# Mutating a nanobody against aminodeoxychorismate/anthranilate synthase component II

The target was aminodeoxychorismate/anthranilate synthase component II from Schleiferiaceae.

Target sequence: MKLLLLDNYDSFTYNLWNYLKMCDVDVEVAYNDQVVVDKIGQYSGIVLSPGPGIPSEAGALMDVISKWAGKRPILGICLGHQAIAEAFGGHLRKLPMPYHGVAHKITFKNIPIFQEIEMPTEVGLYHSWAIESVPSIVEVVAENSENIPMAIYSEHLHLTGLQFHPESIMTTYGLKMIQNWINSL

Starting nanobody, numbered sequentially: EVQLAESGGGLVEPGGSLRLSCAASGRTISDVNMGWGRQAPGKQRELVATIIRPDIIYYVDSVKGRFTISRDNAKNTVYLQMNSLKPEDTAVYYCNAEEVLRRGKTIESWGQGTQVTVSS

Predicted complex (target, then binder):
């Protein structure tokens, strides 16, 4: 099993990479402006890293989703989660008060990434944008106490997005979530 | 609001082919998610194929490799090419449009449907 980690120039990509490696998978890292989009079919799955800014400004991020959604499993983290929503015609909104390294509790639906995780669970938040709407083929499957979407899922397209950071120390079961996603491949 | 008109259904023998058309008006099809659903007698409507903007295509497993969804933006029309038809494909086929709005709302429109019957 070999995964692509699409690096959106995130300051902490190494932490996400390390969690993936701890799950006994091969991981190749490519920056969003250096990846060869047409050759991504060689990977068993795609992980979209966090990163600065908005999805449309993140190199090939939107192109990767457009070409490979429904053809390869995709896990999007923070920026990557937001990019999945926008690629599918959804909308983002800017939060009136951004989250800057805070732990929040979330509730969630029973989907593969959350298997055997107690609910509610704590997650680390580091974002100024949130999903406002998504099309029906993509479902909001987790929310925090302020009803802000924290995860999206499509079984049909094998898409998972997390608004929070599983690689953060504040995300109690973050490694378990990553292992669960890899096991669902 | 988008209005949808399906055509191209009919009676066909097993192994045959049909091409369904869905003419849309009121909205440009490239601005919304377009798809096909079907409802067999005594069953719930199921999704068959969809083109999610910009061009992400999904098929339900039972038709993958046999059906092809496509669109012609100039004609504002979506097609479903159905090959290698089986009796279990017998259903009313409906065109679908979905517009994702702000504030967590969507608008979903369905056509009137076109009957496809596969029998010897």
């Amino acid at each position: 099993m070999k995964l692509l980690l699409l690096d959106n120039y995130d300051s902490f990509t190494y932490n996400l990479w390390n969690y993936l490696k701890m799950c006994d998978v091969d991981v190749e890292v490519a920056y969003n402006d250096q990846v060869v989009v047409d050759k991504i079919g060689q990977y068993s799955g795609i992980v979209l890293s966090p990163g600065p800014g908005i999805p449309s400004e993140a190199g090939a991020l939107m192109d990767v989703i457009s070409k490979w959604a429904g053809k390869r499993p995709i896990l999007g983290i923070c920026l990557g989660h937001q990019a999945i929503a926008e690629a599918f015609g959804g909308h983002l909104r800017k939060l009136p008060m951004p989250y800057h390294g805070v732990a929040h509790k979330i509730t969630f639906k029973n989907i593969p990434i959350f298997q055997e995780i107690e609910m509610p669970t704590e997650v680390g938040l580091y974002h100024s944008w949130a999903i406002e709407s998504v099309p029906s083929i993509v479902e909001v499957v987790a929310e925090n106490s302020e009803n802000i979407p924290m995860a999206i899922y499509s079984e049909h397209l094998h898409l998972t997005g997390l608004q929070f950071h599983p690689e953060s120390i504040m995300t109690t079961y973050g490694l378990k979530m990553i292992q669960n996603w890899i096991n669902s491949l | 609001e988008v209005q949808l008109a399906e055509s191209g259904g009919g009676l066909v023998e097993p192994g045959g082919s049909l091409r369904l058309s869905c003419a849309a008006s009121g909205r440009t099809i490239s601005d919304v998610n377009m798809g096909w659903g079907r409802q067999a007698p005594g069953k719930q409507r199921e999704l068959v194929a969809t083109i999610i903007r910009p061009d992400i295509i999904y098929y339900v497993d039972s038709v993958k490799g046999r059906f092809t969804i496509s669109r012609d933006n100039a004609k504002n029309t979506v097609y479903l090419q159905m090959n290698s038809l089986k009796p279990e494909d017998t259903a009313v086929y409906y065109c679908n449009a979905e517009e994702v709005l702000r504030r967590g709302k969507t608008i979903e429109s369905w056509g009137q449907g076109t009957q496809v019957t596969v029998s010897s």

All structures and effects below were computed from predictions of the interface, and none was measured.

## Step 1: T106N

The binder's Thr106, in CDR3, only grazed target Val134. The asparagine variant was expected to be a stronger binder and became the running best. Asn106 hydrogen-bonded to the Val134 backbone, suggesting that its longer side chain reached this loop more easily. Nearby, binder Arg103 and Gly104 lost their backbone hydrogen bonds to target Glu132, while Arg103 gained a salt bridge to it.

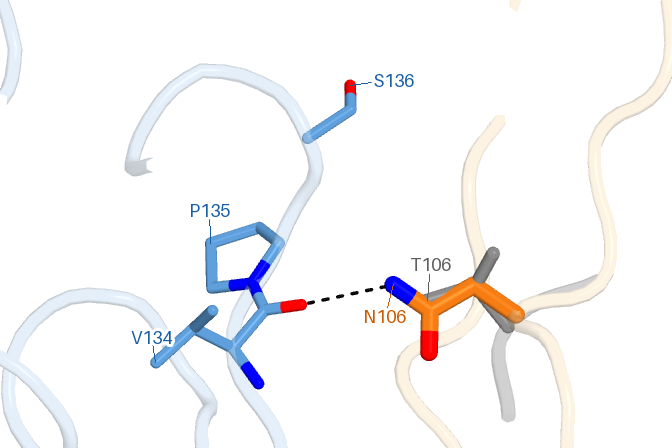
T106N beside target Val134, Pro135 and Ser136, with the old side chain gray, the new one orange and target residues blue. Here and below, any dashes link polar atoms that lie close in one sampled model; only those that persist from model to model count as bonds in the text.

## Step 2: D55S

Asp55, in the binder's CDR2, had no consistent contact with the target. Serine was predicted to be neutral and was not kept. It found no partner either, so removing the charge apparently mattered little.

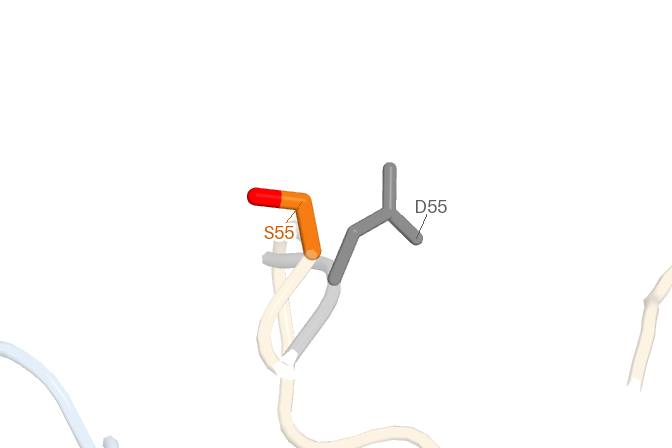
D55S, with no target residue close enough to draw.

## Step 3: N33V

In CDR1, the binder's Asn33 brushed target Phe88 and Pro135. Predicted affinity was higher with valine, which joined the running best. Val33 packed against Pro135, whose nonpolar ring probably suited a hydrocarbon neighbor better than an amide. Binder Thr50 also settled against target Ile137, while binder Ile52 and Arg102 lost their packing with target Ile137 and Glu132, respectively.

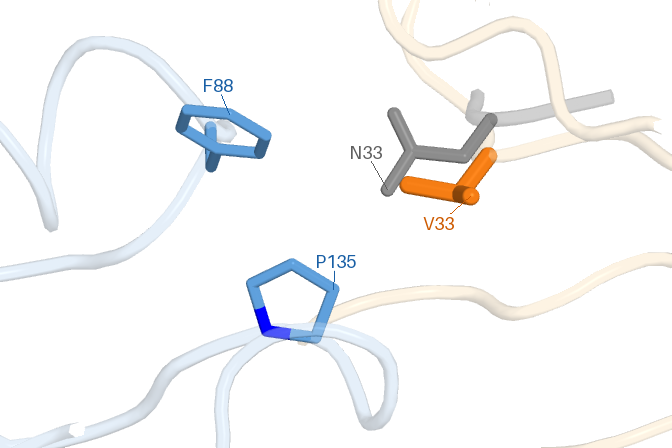
N33V with target Phe88 and Pro135.

## Step 4: R103G

The binder's Arg103, in CDR3, formed a salt bridge with target Glu132. Glycine left predicted affinity about the same, so arginine stayed. Gly103 hydrogen-bonded to Glu132 through its backbone, and binder Arg102 packed against that glutamate again, perhaps offsetting the lost charge pair.

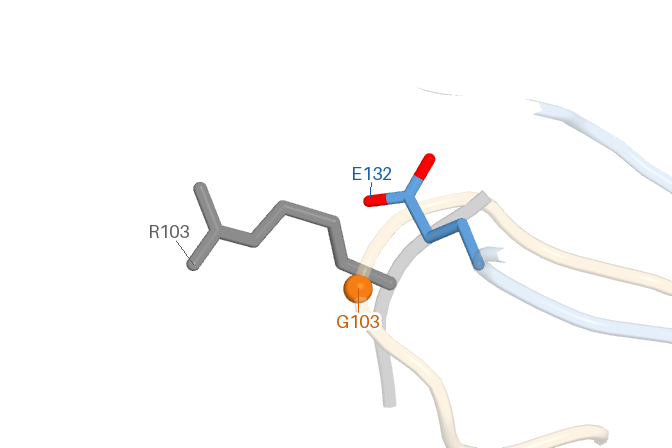
R103G with target Glu132.

## Step 5: I107L

Binder Ile107, in CDR3, made no lasting target contact. The calculation was indifferent to leucine, and the running best stood. Leu107 also stayed clear of the target, although binder Arg102 regained its packing on target Glu132.

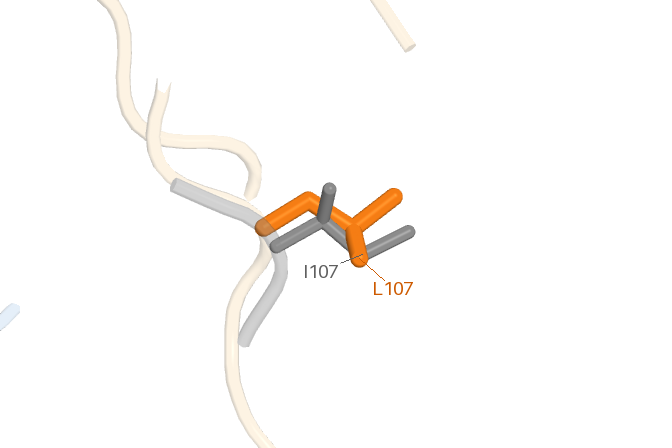
I107L, with no target residue within drawing range.

## Step 6: V100S

The binder's Val100, in CDR3, lay against target Ser133, Val134 and Pro135, and its backbone hydrogen-bonded to target His91. Serine was predicted to be deleterious and was dropped. It added a hydrogen bond to the Val134 backbone but no longer packed on Pro135, suggesting that nonpolar bulk was worth more here. Binder Arg103 and Gly104 also returned to backbone bonding with target Glu132, at the expense of the Arg103 salt bridge.

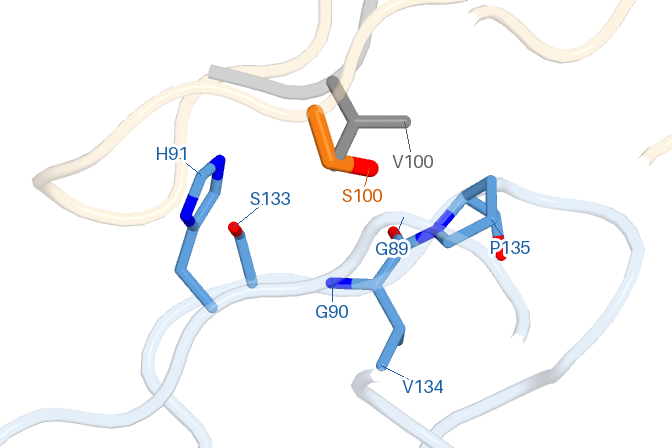
V100S among target His91, Ser133, Val134 and Pro135.

## Step 7: D55Y

By this point, the binder's Asp55 lightly touched target Ser66. Tyrosine made no appreciable difference to predicted affinity and was set aside. Its ring merely skimmed target Ser66 and Lys71, apparently finding nothing to pack into.

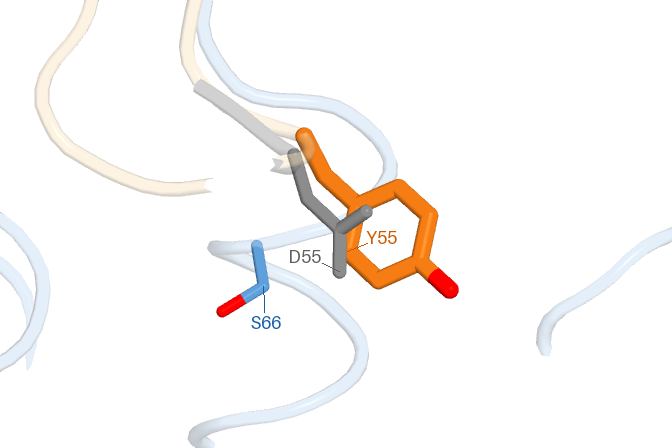
D55Y near target Ser66.

## Step 8: D55S/L101R/I107L

In the binder, Asp55 grazed target Ser66, CDR3's Leu101 hydrogen-bonded through its backbone to target Ser133, and Ile107 had no stable contact. The combination was favored by the calculation, and all three mutations entered the running best.

Ser55 hydrogen-bonded to the Ser66 backbone, Arg101 preserved the bond to Ser133, and Leu107 remained unengaged. The new bond may have helped, but D55S and I107L had each been neutral alone and L101R was not tested separately, so no single mutation could take the credit.

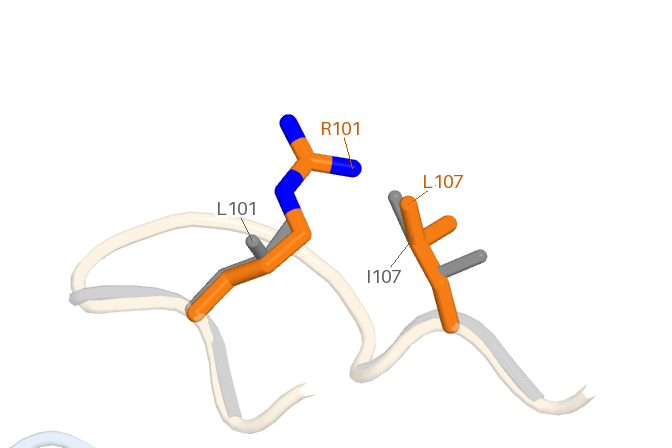
The L101R and I107L mutations, with no target residue near enough to draw.

## Step 9: R53G

Binder Arg53, in CDR2, skimmed the target from Glu86 to Gly89. Glycine was predicted to be neutral and was not adopted. Those light contacts disappeared while binder Ile56 picked up target Ala69, so the arginine seemed to contribute little.

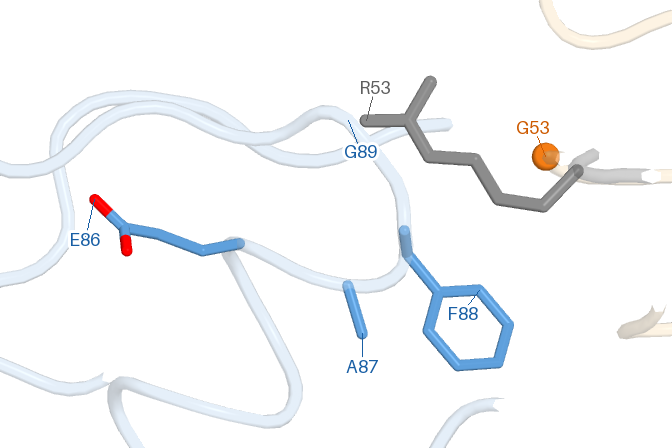
R53G beside target Glu86, Ala87, Phe88 and Gly89.

## Step 10: R53A/Y58R/V100P

Alongside the loosely placed Arg53, this step changed two well-connected binder residues. Tyr58, in CDR2, packed against target Ile137, His156 and Leu157 and hydrogen-bonded to His156. Val100 bonded to target His91 and nestled against Gly89 and the Ser133 to Pro135 stretch.

The variant was expected to be a much weaker binder and was discarded. It could not be placed reliably on the target, leaving its contacts unknown. Losing the aromatic ring could have hurt, as could proline's lack of a backbone NH, but the effects were not separable.

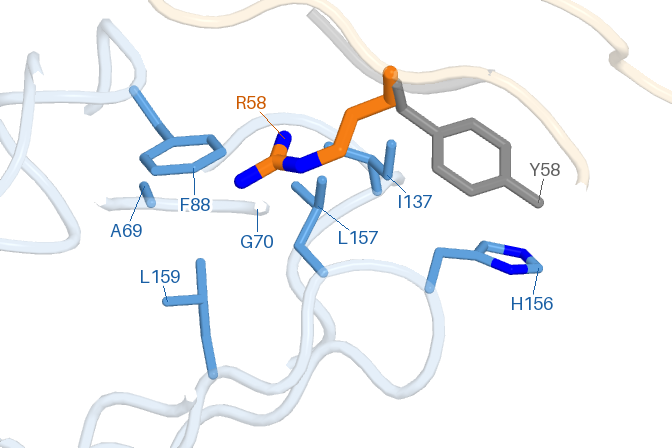
Y58R, with the variant laid onto the earlier design's pose, near target Phe88, Ile137, His156 and Leu157.

## Step 11: V33A/R53G/K105R

Binder Val33 rested on target Pro135, Arg53 grazed the region around target Phe88, and Lys105 in CDR3 had no regular partner. Together the mutations were computed to be unfavorable, and none was retained. None of the new residues held a target contact. Since R53G alone had been neutral, lost packing on Pro135 was the likeliest cause, though K105R could not be excluded.

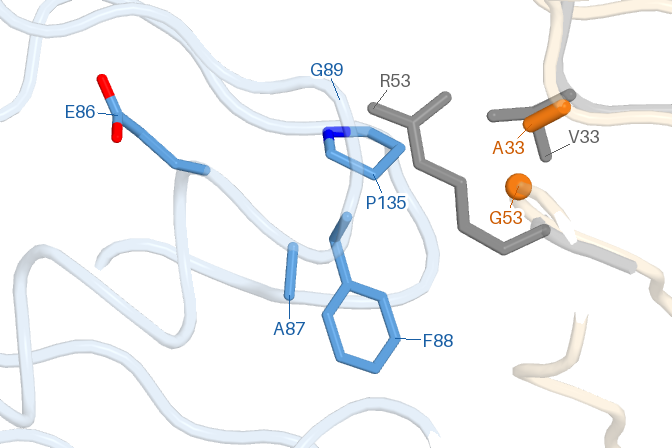
R53G and V33A with target Glu86 to Gly89 and Pro135.

## Step 12: Y58P

The binder's Tyr58 spanned target Ile137, His156 and Leu157, with a hydrogen bond to His156. Predicted affinity was lower with proline, so tyrosine remained. Pro58 reached only Leu157, and binder Val33 lost its hold on target Pro135. Proline was probably too small to cover this patch and may also have distorted the backbone.

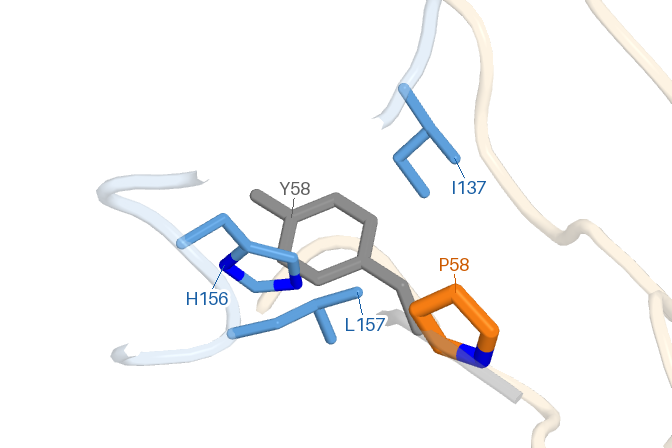
Y58P facing target Ile137, His156 and Leu157.

## Step 13: T28S

Thr28, in the binder's CDR1, had no persistent target contact. Serine was neither favored nor disfavored by the calculation and was not carried forward. It too stayed out of the interface.

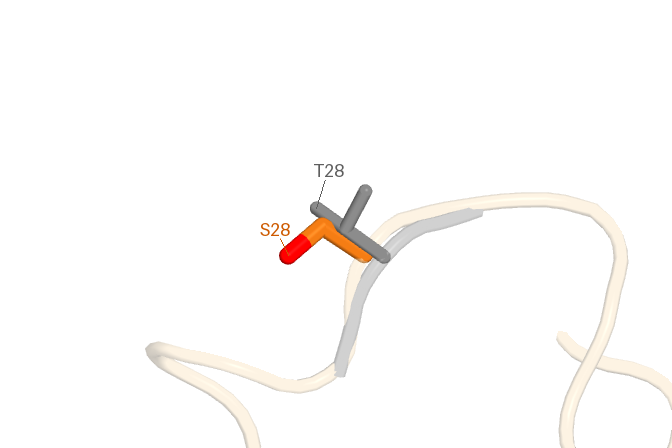
T28S, with no target residue close enough to show.

## Step 14: Y58W/V100N/N106S

Binder Tyr58 covered the patch around target His156, Val100 packed against target Gly89 and Ser133 to Pro135, and Asn106 bonded to the target's Val134 backbone. This set was predicted to be strongly deleterious, leaving the running best unchanged. No trustworthy binding arrangement emerged. A bulkier ring, a polar replacement for valine and a shorter hydrogen-bonding side chain were all plausible causes.

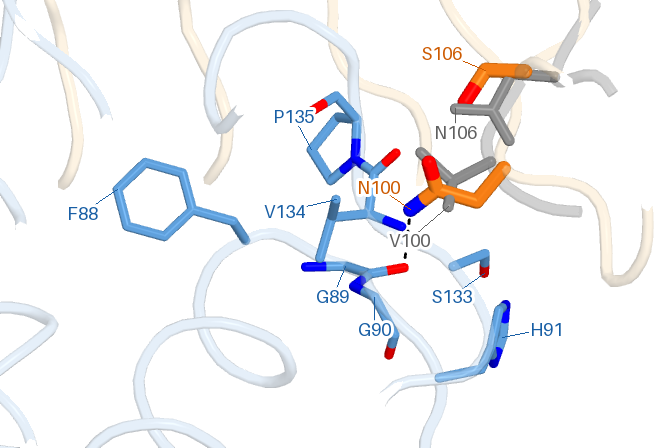
V100N and N106S with target Gly89, His91, Ser133, Val134 and Pro135.

## Step 15: Y58R/R101L/R102V

Binder Tyr58 packed around and hydrogen-bonded to target His156, and Arg101's backbone bonded to target Ser133. Arg102, also in CDR3, lay against target His91, hydrogen-bonded to the Leu92 backbone and formed a salt bridge with Glu132.

Predicted affinity was far lower, and the variant was dropped. Arg58 kept the packing but lacked the His156 bond, Leu101 kept its backbone bond, and Val102 retained only the His91 contact. Binder Arg53 gained a bond to the target's Glu86 backbone. The lost polar interactions probably outweighed that gain, though the mutations' individual shares were unknown.

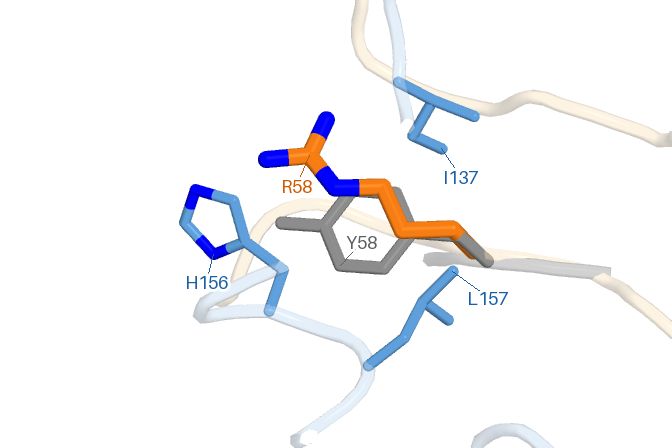
Y58R against target Ile137, His156 and Leu157.

## Step 16: V32M

The binder's Val32, in CDR1, did not engage the target. The methionine variant was expected to bind about as well and was not taken forward. Met32 made no contact either, and a new bond from binder Arg53 to the target's Glu86 backbone brought no evident benefit.

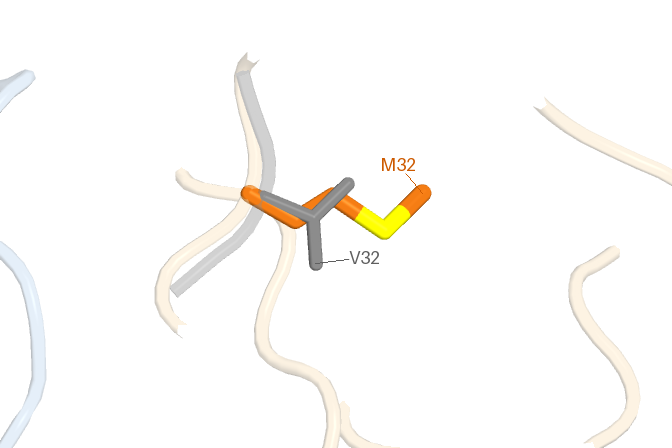
V32M, with no target residue near enough to appear.

## Step 17: I56H

Binder Ile56, in CDR2, packed against the target's helical residues Ser66, Ala87 and Phe88. Histidine was strongly disfavored by the calculation, so isoleucine stayed. His56 still touched Ser66 and Phe88 but lost Ala87, and binder Ser55 lost its bond to Ser66. A flat, polar ring probably fitted this largely nonpolar site poorly.

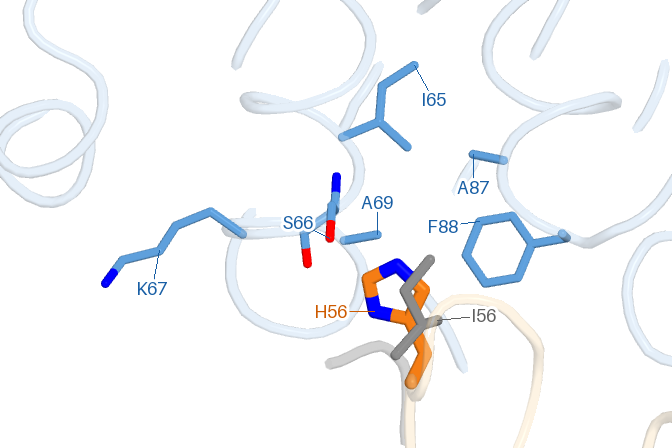
I56H among target Ile65, Ser66, Ala69, Ala87 and Phe88.

## Step 18: T50D

The binder's Thr50, in CDR2, leaned on target Ile137. Aspartate was computed to be unfavorable and was not kept. It made only a glancing contact with Ile137, probably because a carboxylate is a poor partner for a hydrocarbon side chain.

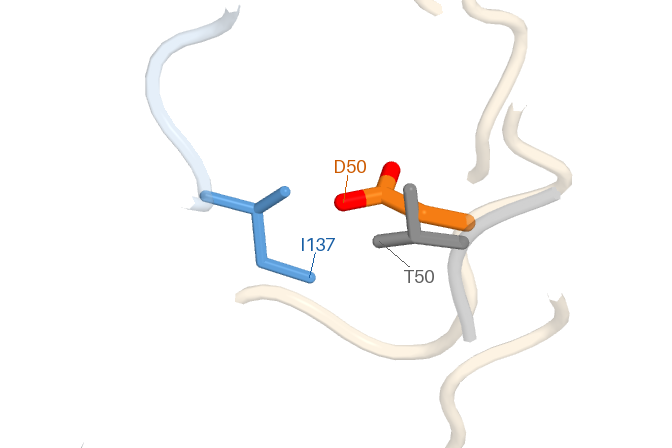
T50D beside target Ile137.

## The final design and what the target wants

The overall best came from step 8 and carried N33V/D55S/L101R/T106N/I107L. It was expected to be a much stronger binder than the starting nanobody, and its interface was predicted with confidence.

Final sequence: EVQLAESGGGLVEPGGSLRLSCAASGRTISDVVMGWGRQAPGKQRELVATIIRPSIIYYVDSVKGRFTISRDNAKNTVYLQMNSLKPEDTAVYYCNAEEVRRRGKNLESWGQGTQVTVSS

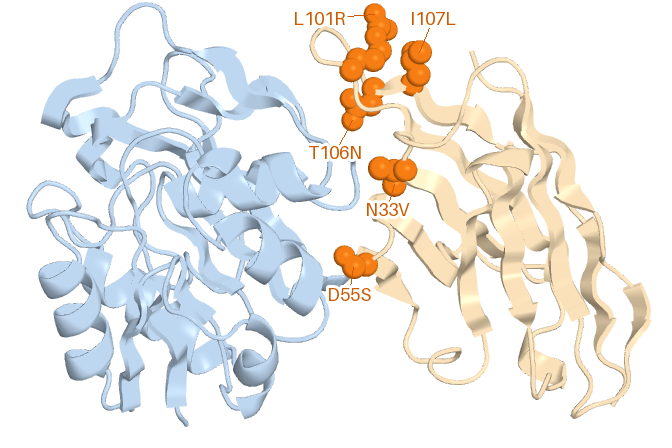
The whole final complex, with the target pale blue, the binder pale orange and side chains that differ from the start as orange spheres.

The predictions favored compact, largely nonpolar binder side chains on the target's hydrophobic surfaces: Val33 and Val100 at Pro135, Thr50 at Ile137, and Ile56 at Ala87 and Phe88. Binder Tyr58 combined broad packing with a hydrogen bond to target His156, and every variant that replaced it had lower predicted affinity.

Around that packing, the favored design placed binder Asn106 and Ser55 within hydrogen-bonding reach of the target backbone at Val134 and Ser66. Binder Arg102 paired with target Glu132 and was replaced only in combination. Binder Ile52, on target Phe88 and Ile137, and Glu98, bonded to target Ser136, also belonged to the interface but were never varied.

Binder positions 28, 32, 53, 103 and 107 tolerated the single substitutions tried. The predictions argued against removing the tyrosine at 58, and against trading close packing for a polar or charged group at 50, 56 or 100.